Redesigning a minibinder for a DUF721 domain-containing protein

The surface this binder covers is a mostly helical stretch near the N-terminus of a DUF721 domain-containing protein from a Lentimicrobiaceae bacterium, where aliphatic and aromatic side chains lie beside charged ones. The 88-residue minibinder meets it with its second and third helices. All structures and binding effects here are computational predictions, with no experimental measurement behind them.

Target sequence: MNEDGYTLAELINEFYRRHNRESSLDEMKIIESWKSVVGGFIAAHTLDLRITKGILYVKVDADSLRNELMYSKSILLRNINRTTGTNILKDIVLI

Starting binder: SGEIKKLFDELEAIKQDALSKVKKEKHRKNVRIFMDVVRREVRLFLREKLADPKYKPEDTLKEAQEMVDSGKELVNKYVAGARKAEAQ

Co-folded model of the target and the binder:
């Protein structure tokens, strides 16, 4: 309740808004959504996630998983954008 | 690099000052989380802008200082509300 004070969420949102870091907030939302989008098994086998210039780079620990994710890129991209409500992600690259 | 170290030393001092003013663990946890967000964003901002020759380092450091000052203002507003709740 913010009647007599601020919630944590209000502080975080205000900080991002003040400094025009909304893109960085969107990137954080995308990375945090990974487990819910791909499920616990794939998330447990994901070694690294990072975003650069609208591209999500994903490193996984098995070639068969990398191939499966490569074939699912279009669906993953759509599901990430839908789940997070963001539109900054252009592509997914398996590394 | 000395100026960057001062920014992060200041962030740590702001965090410790805020922690000294709140008692309940839920409030202390929220201070830590928020200050971690501020520190992360300052680090990412500096990494992005100092690597780009389009931006003058002096202007980048000034804007980073504004982020630190904003974090201080916001956490202090949180602390004030938390202290009021703890006094009840």
């Amino acid at each position: 309740m913010n009647e007599d004070g601020y919630t944590l969420a209000e502080l975080i949102n205000e900080f991002y808004r003040r400094h025009n870091r909304e893109s960085s907030l969107d990137e954080m939302k995308i990375i945090e959504s990974w487990k819910s989008v791909v499920g616990g098994f794939i998330a447990a086998h994901t070694l690294d996630l990072r975003i650069t210039k609208g591209i999500l780079y994903v490193k996984v620990d098995a070639d068969s998983l990398r191939n499966e994710l490569m074939y699912s890129k279009s669906i993953l991209l759509r599901n990430i954008n839908r789940t997070t409500g963001t539109n900054i992600l252009k592509d997914i690259v398996l590394i | 690099s000395g100026e960057i170290k001062k920014l992060f030393d200041e962030l740590e001092a702001i965090k410790q000052d805020a922690l000294s003013k709140v008692k309940k663990e839920k409030h202390r946890k929220n201070v830590r989380i928020f200050m971690d967000v501020v520190r992360r964003e300052v680090r990412l901002f500096l990494r992005e802008k100092l690597a780009d020759p389009k931006y003058k380092p002096e202007d980048t450091l000034k804007e980073a200082q504004e982020m630190v000052d904003s974090g201080k203002e916001l956490v202090n507003k949180y602390v004030a509300g938390a202290r009021k709740a703890e006094a009840q």

Every substitution is in the binder, and each variant is compared with the baseline, the best design so far.

Would the Val37→Leu variant be a stronger or a weaker candidate for binding? Stronger, the prediction says. On helix 2, valine packs against the target's Ile12 and Tyr16. Leucine keeps Ile12 and trades Tyr16 for Met28, so its longer reach probably suits this hydrophobic patch. It joins the baseline.

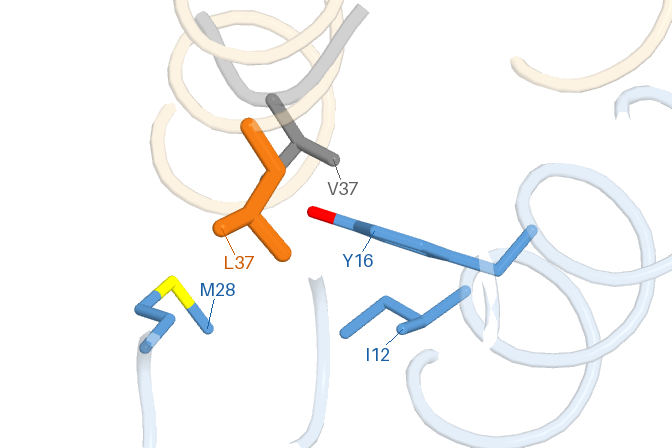
Val37→Leu by target Ile12, Tyr16 and Met28, with the old side chain gray, the new orange and the target's residues blue. Each close-up shows one of several predicted models, with close polar atoms joined by dashes; the discussion ignores those that don't recur across predictions.

Do Arg40→Ala and Gly81→Ser improve binding? No, predicted binding is far worse. Alanine loses the arginine's packing on target Met28, while Ser81, on helix 3, hydrogen-bonds to the backbone of target Asp4, Gly5 and Tyr6. The binder shifts and its Leu37 also leaves Met28, which the new bonds apparently cannot offset. Neither substitution is kept.

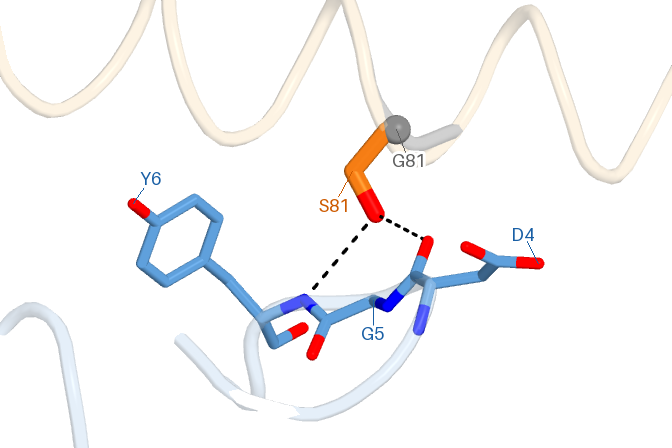
Gly81→Ser by target Asp4, Gly5 and Tyr6, with the old binder overlaid on the new pose.

Do Asn30→Asp and Glu66→Ser strengthen the binder's hold? Yes, in the model they do. Position 30, on helix 2, packs against target Leu8 either way, and position 66, on helix 3, still only grazes target His19. Binder Glu63 gains a hydrogen bond to His19, but the contacts do not show which substitution helps. Both are carried forward.

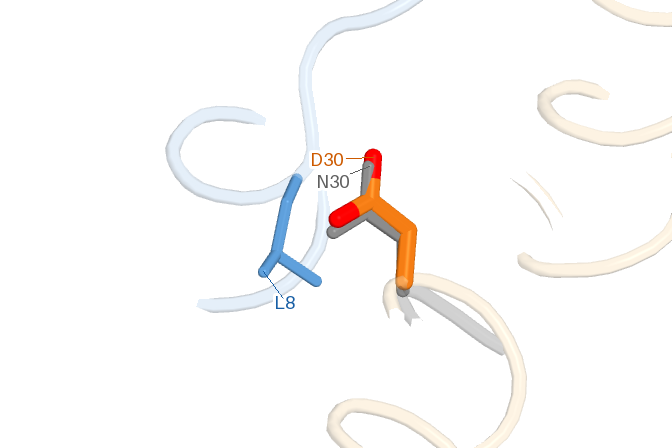
Asn30→Asp beside target Leu8.

Does Glu63→Arg favour binding or disfavour it? It strongly disfavours predicted binding. This helix 3 residue swaps its hydrogen bond with target His19 for one with Ser24. The binder moves, its Leu37 and Arg40 lose target Met28, and its Glu41 loses Ser24. The longer, oppositely charged side chain may disturb the seating of helix 2, and Glu63 stays.

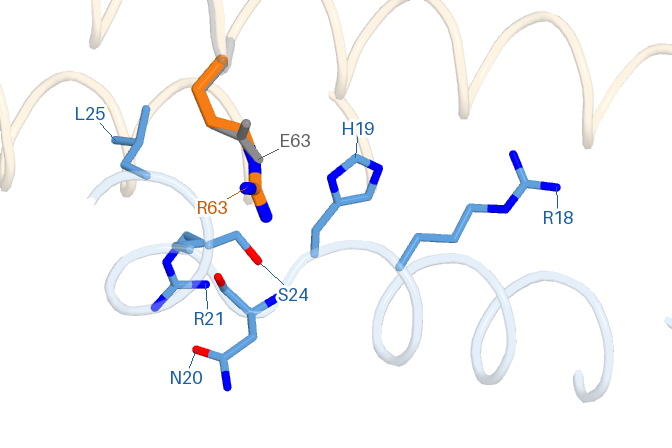
Glu63→Arg near target His19, Arg21 and Ser24, with the old binder overlaid on the new pose.

Tighter or looser binding after Ser66→Gln and Gly81→His? Neither, by prediction. Gln66 only brushes target His19, as serine does, and His81 packs against target Asp4, which glycine hardly reaches. Meanwhile binder Glu63 loses its bond to His19, and binder Lys84 its salt bridge to Asp4. Gains and losses may cancel, and the baseline stands.

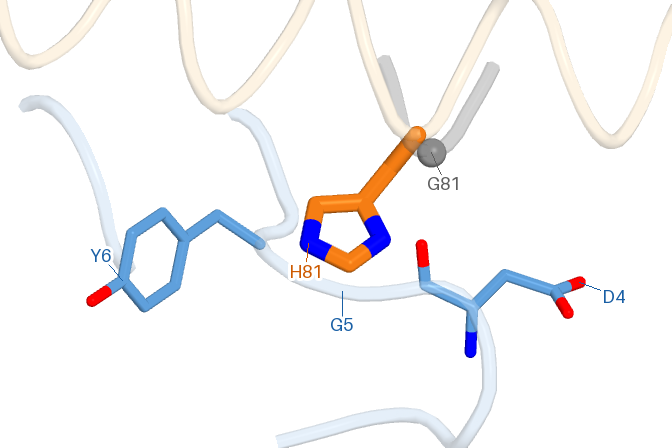
Gly81→His beside target Asp4, Gly5 and Tyr6.

Would Gly71→Tyr make a stronger or a weaker candidate? A far weaker one, as modelled. Gly71, on helix 3, lies just within reach of target Phe15, and with tyrosine no reliable bound arrangement emerges. There is probably no room for a large ring here, so it is dropped.

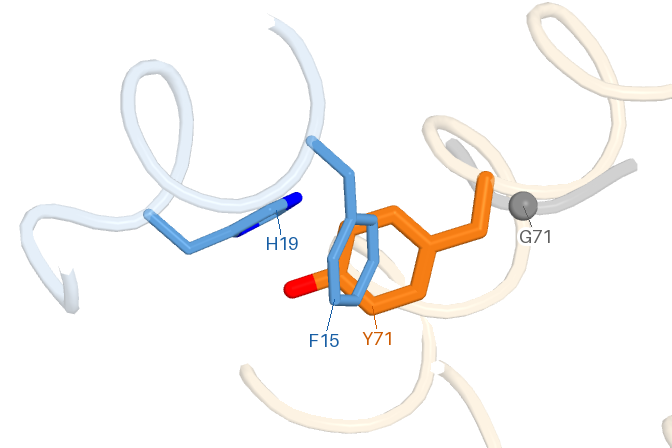
Gly71→Tyr near target Phe15 and His19, with the variant overlaid on the earlier pose.

Does Glu63→Phe improve binding? No, it makes computed binding worse. The ring replaces a hydrogen bond to target His19 with packing on His19, Ser24, Leu25 and Met28, and binder Lys54 gains a salt bridge to target Asp26. Yet, as with arginine here, binder Leu37 and Arg40 lose Met28 and Glu41 loses Ser24. The new contacts seem to displace more useful ones, so glutamate remains.

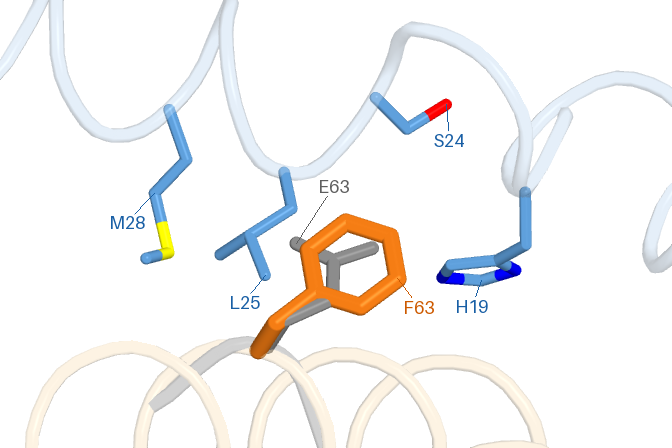
Glu63→Phe among target His19, Ser24, Leu25 and Met28, with the old binder overlaid on the new pose.

Do Phe34→Val and Met67→Ser strengthen the hold? No, predicted binding gets much weaker, with no dependable placement of the binder. Phe34, on helix 2, covers target Leu11, Ile12 and Phe15, while Met67, on helix 3, covers Phe15 and His19. Shrinking both probably hollows out the hydrophobic centre, though their shares cannot be separated. Both are discarded.

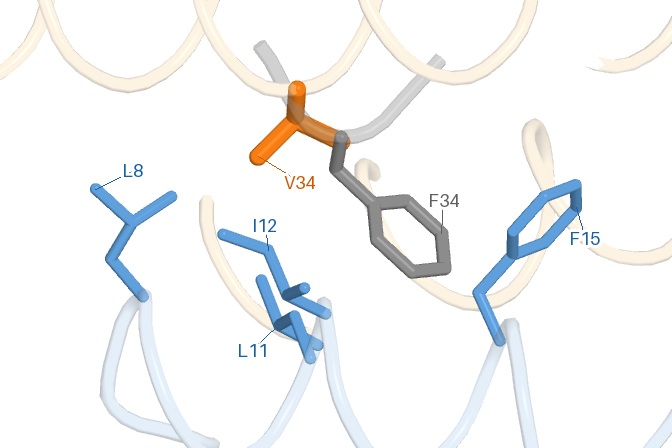
Phe34→Val beside target Leu8, Leu11, Ile12 and Phe15.

Do Leu37→Val and Ser66→Glu favour binding or disfavour it? They disfavour it in the model. Both restore starting residues: valine returns from target Met28 to Tyr16, and with Glu66 back, binder Glu63 loses its bond to target His19. This fits the earlier benefit of leucine alone, and the baseline retains Leu37 and Ser66.

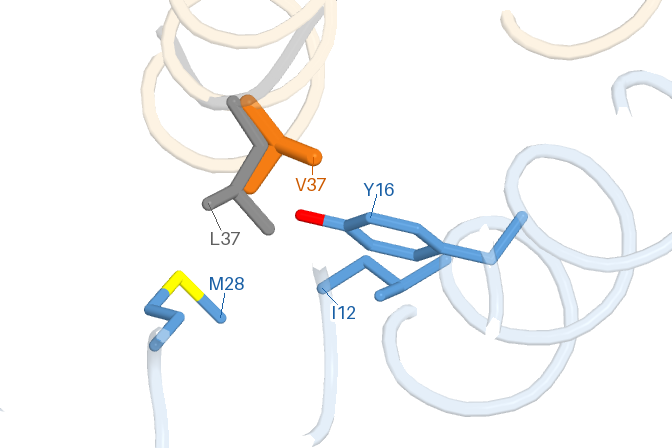
Leu37→Val by target Ile12, Tyr16 and Met28.

Tighter or looser after Phe34→Leu and Glu41→Gln? Much looser, the prediction says. Leu34 merely skims target Leu8 and Ile12. On helix 2, Gln41 preserves the glutamate's hydrogen bonds to target Tyr16 and Ser24, but being neutral it offers Arg21 a hydrogen bond in place of a salt bridge. Lost packing, lost charge or both could be responsible, and the pair is set aside.

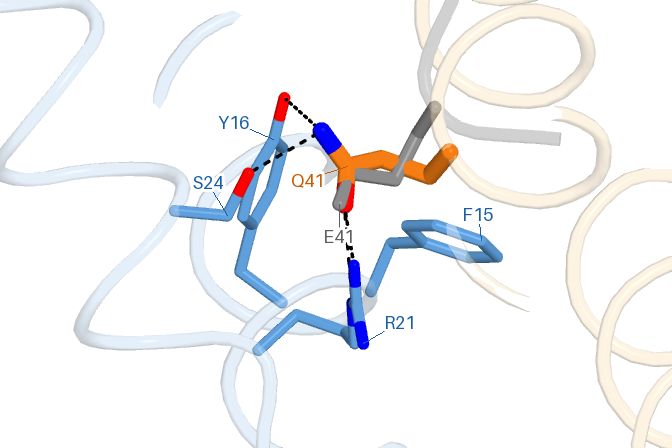
Glu41→Gln among target Phe15, Tyr16, Arg21 and Ser24.

Would Arg40→Met make a stronger or a weaker candidate? Far weaker, by computation. In the baseline, this helix 2 arginine packs on target Met28 and forms a salt bridge with Glu32. Methionine makes no lasting target contact, and binder Leu37 loses Met28 too. A long hydrophobic chain seems insufficient without the charged tip, so arginine stays.

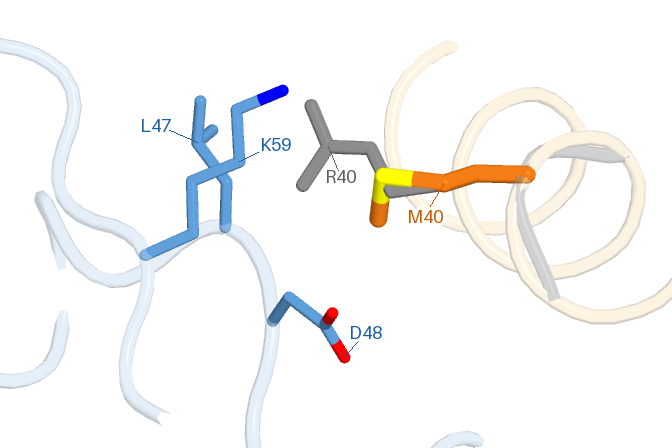
Arg40→Met with target Leu47, Asp48 and Lys59, the old binder overlaid on the new pose.

Do Val38→Met and Glu41→Trp improve binding? No, predicted binding is far worse, and no credible complex emerges. Val38, on helix 2, sits against target Phe15, and Glu41 links target Tyr16, Arg21 and Ser24. The larger side chains may crowd the interface, and tryptophan cannot supply the salt bridge. Neither is retained.

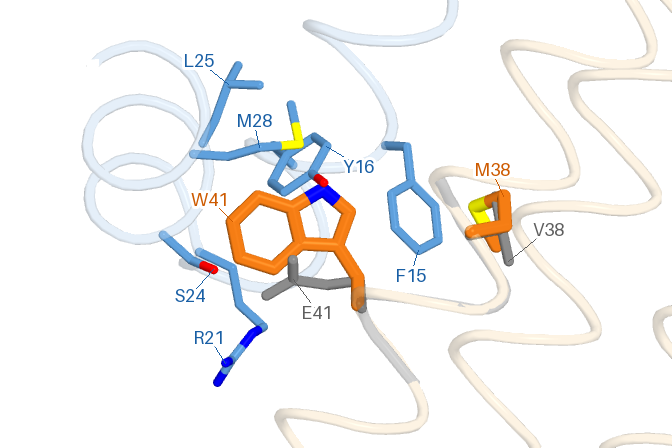
Glu41→Trp and Val38→Met near target Phe15, Tyr16, Arg21 and Ser24, with the variant overlaid on the earlier pose.

Do Arg40→His and Glu73→Asp strengthen the hold? No, modelled binding gets much weaker. Asp73, on helix 3, maintains the salt bridge to target Arg18, but His40 loses both Met28 and Glu32 on the target. Position 40 is the likelier cause, given the methionine result, although this variant does not isolate it. The baseline is unchanged.

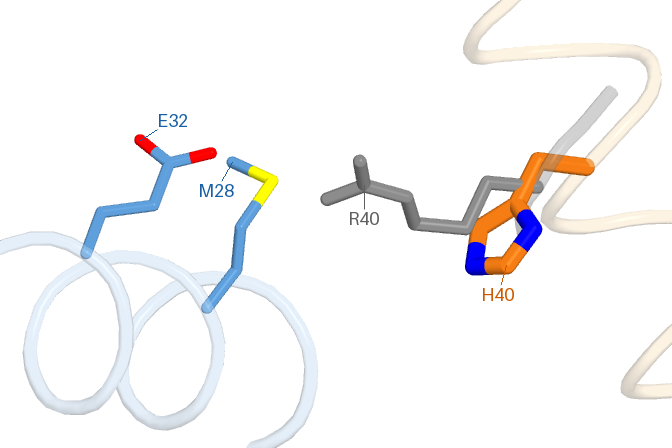
Arg40→His near target Met28 and Glu32.

Do Phe45→Val and Gly71→Ala favour binding or disfavour it? They favour it, by prediction. Val45, on helix 2, still packs on target Arg21, Ala71 still only grazes target Phe15, and binder Glu63 loses its bond to His19. These contacts do not explain the gain. Alanine may steady helix 3 while being small enough to fit where tyrosine seemingly cannot, but either substitution could deserve the credit. Both enter the baseline.

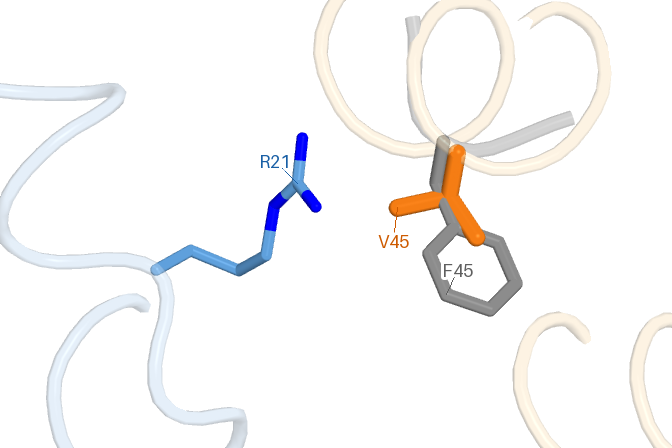
Phe45→Val beside target Arg21.

Tighter or looser after Phe34→Leu and Lys77→Arg? Neither, really, in the model. Leu34 keeps target Ile12 but gives up Leu11 and Phe15. Arg77, on helix 3, rests on target Tyr6 near the like-charged Arg18, just as lysine does, and binder Ser70 gains a hydrogen bond to Arg18. Leucine's tolerance here hints that Glu41→Gln drove the earlier loss, though the accompanying residues differ. The pair is not adopted.

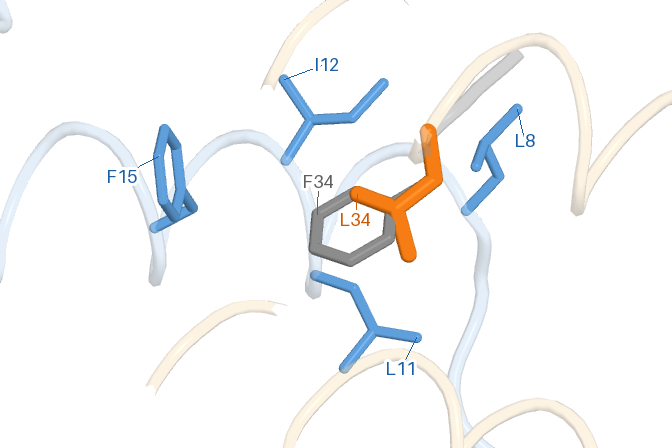
Phe34→Leu beside target Leu8, Leu11, Ile12 and Phe15.

Would Glu48→Leu make a stronger or a weaker candidate? Far weaker, as predicted. This helix 2 glutamate forms a salt bridge with target Arg21, whereas leucine packs against target Arg50 in a shifted complex. Binder Glu41 also loses Arg21, and Leu37 loses target Met28. The negative charge probably helps hold the binder in position, and it stays.

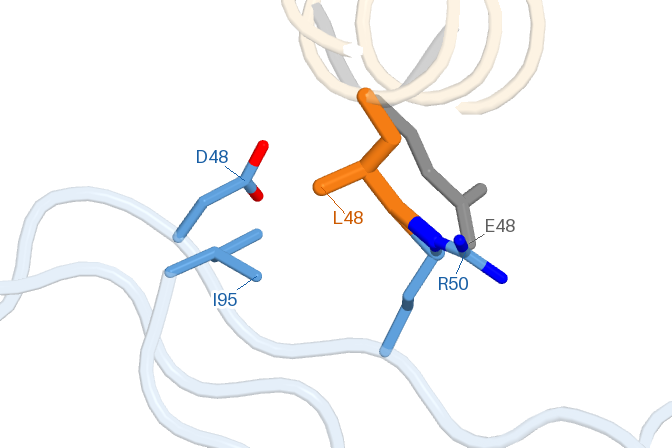
Glu48→Leu near target Asp48, Arg50 and Ile95, with the old binder overlaid on the new pose.

Does Asp30→Asn improve binding? No, the computed effect is roughly neutral. Both residues pack on target Leu8, so charge seems to matter little here. That suggests Glu66→Ser supplied the earlier gain from changing positions 30 and 66 together, although the baseline has since changed. Asp30 remains.

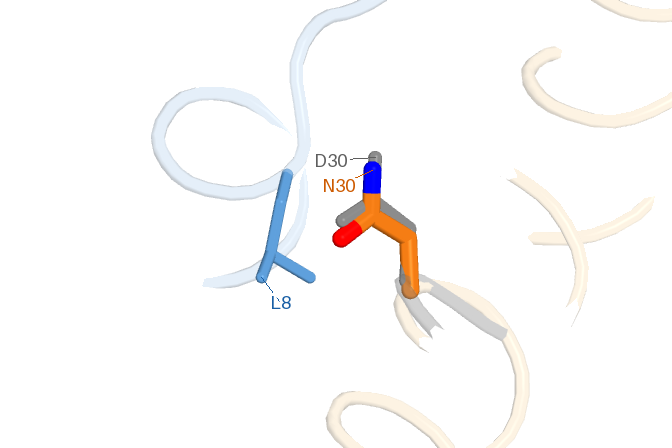
Asp30→Asn beside target Leu8.

The best design overall carries Asn30→Asp, Val37→Leu, Phe45→Val, Glu66→Ser and Gly71→Ala. It is predicted to bind far better than the starting binder, with a confidently modelled interface.

Final binder: SGEIKKLFDELEAIKQDALSKVKKEKHRKDVRIFMDLVRREVRLVLREKLADPKYKPEDTLKEAQSMVDSAKELVNKYVAGARKAEAQ

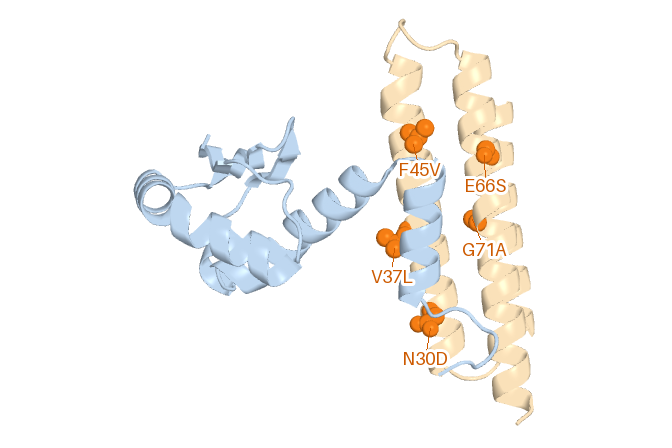
The final complex, with the target pale blue, the binder pale orange and the side chains that differ from the start as orange spheres.

Against this target, the predictions favour a hydrophobic centre bordered by matched charges. Binder Phe34, Val38, Met67, Leu74 and Tyr78 together cover target Leu11, Ile12 and Phe15, with leucine apparently tolerable at 34. Position 37 does better with leucine, which reaches target Met28, than with valine. At the border, the predictions favour arginine at binder position 40, facing target Met28 and Glu32, and glutamates at 41 and 48, facing target Arg21.

Small residues at binder positions 66 and 71 and valine at 45 belong to the favoured combinations, while position 30 accepts aspartate or asparagine. The predictions argue against a bulky ring at 71, arginine or phenylalanine at 63, shrinking 34 and 67 together, and removing the charge at 40, 41 or 48. New contacts are a poor bargain in these models when they come with helix 2 losing its place against the target's Met28 and Ser24.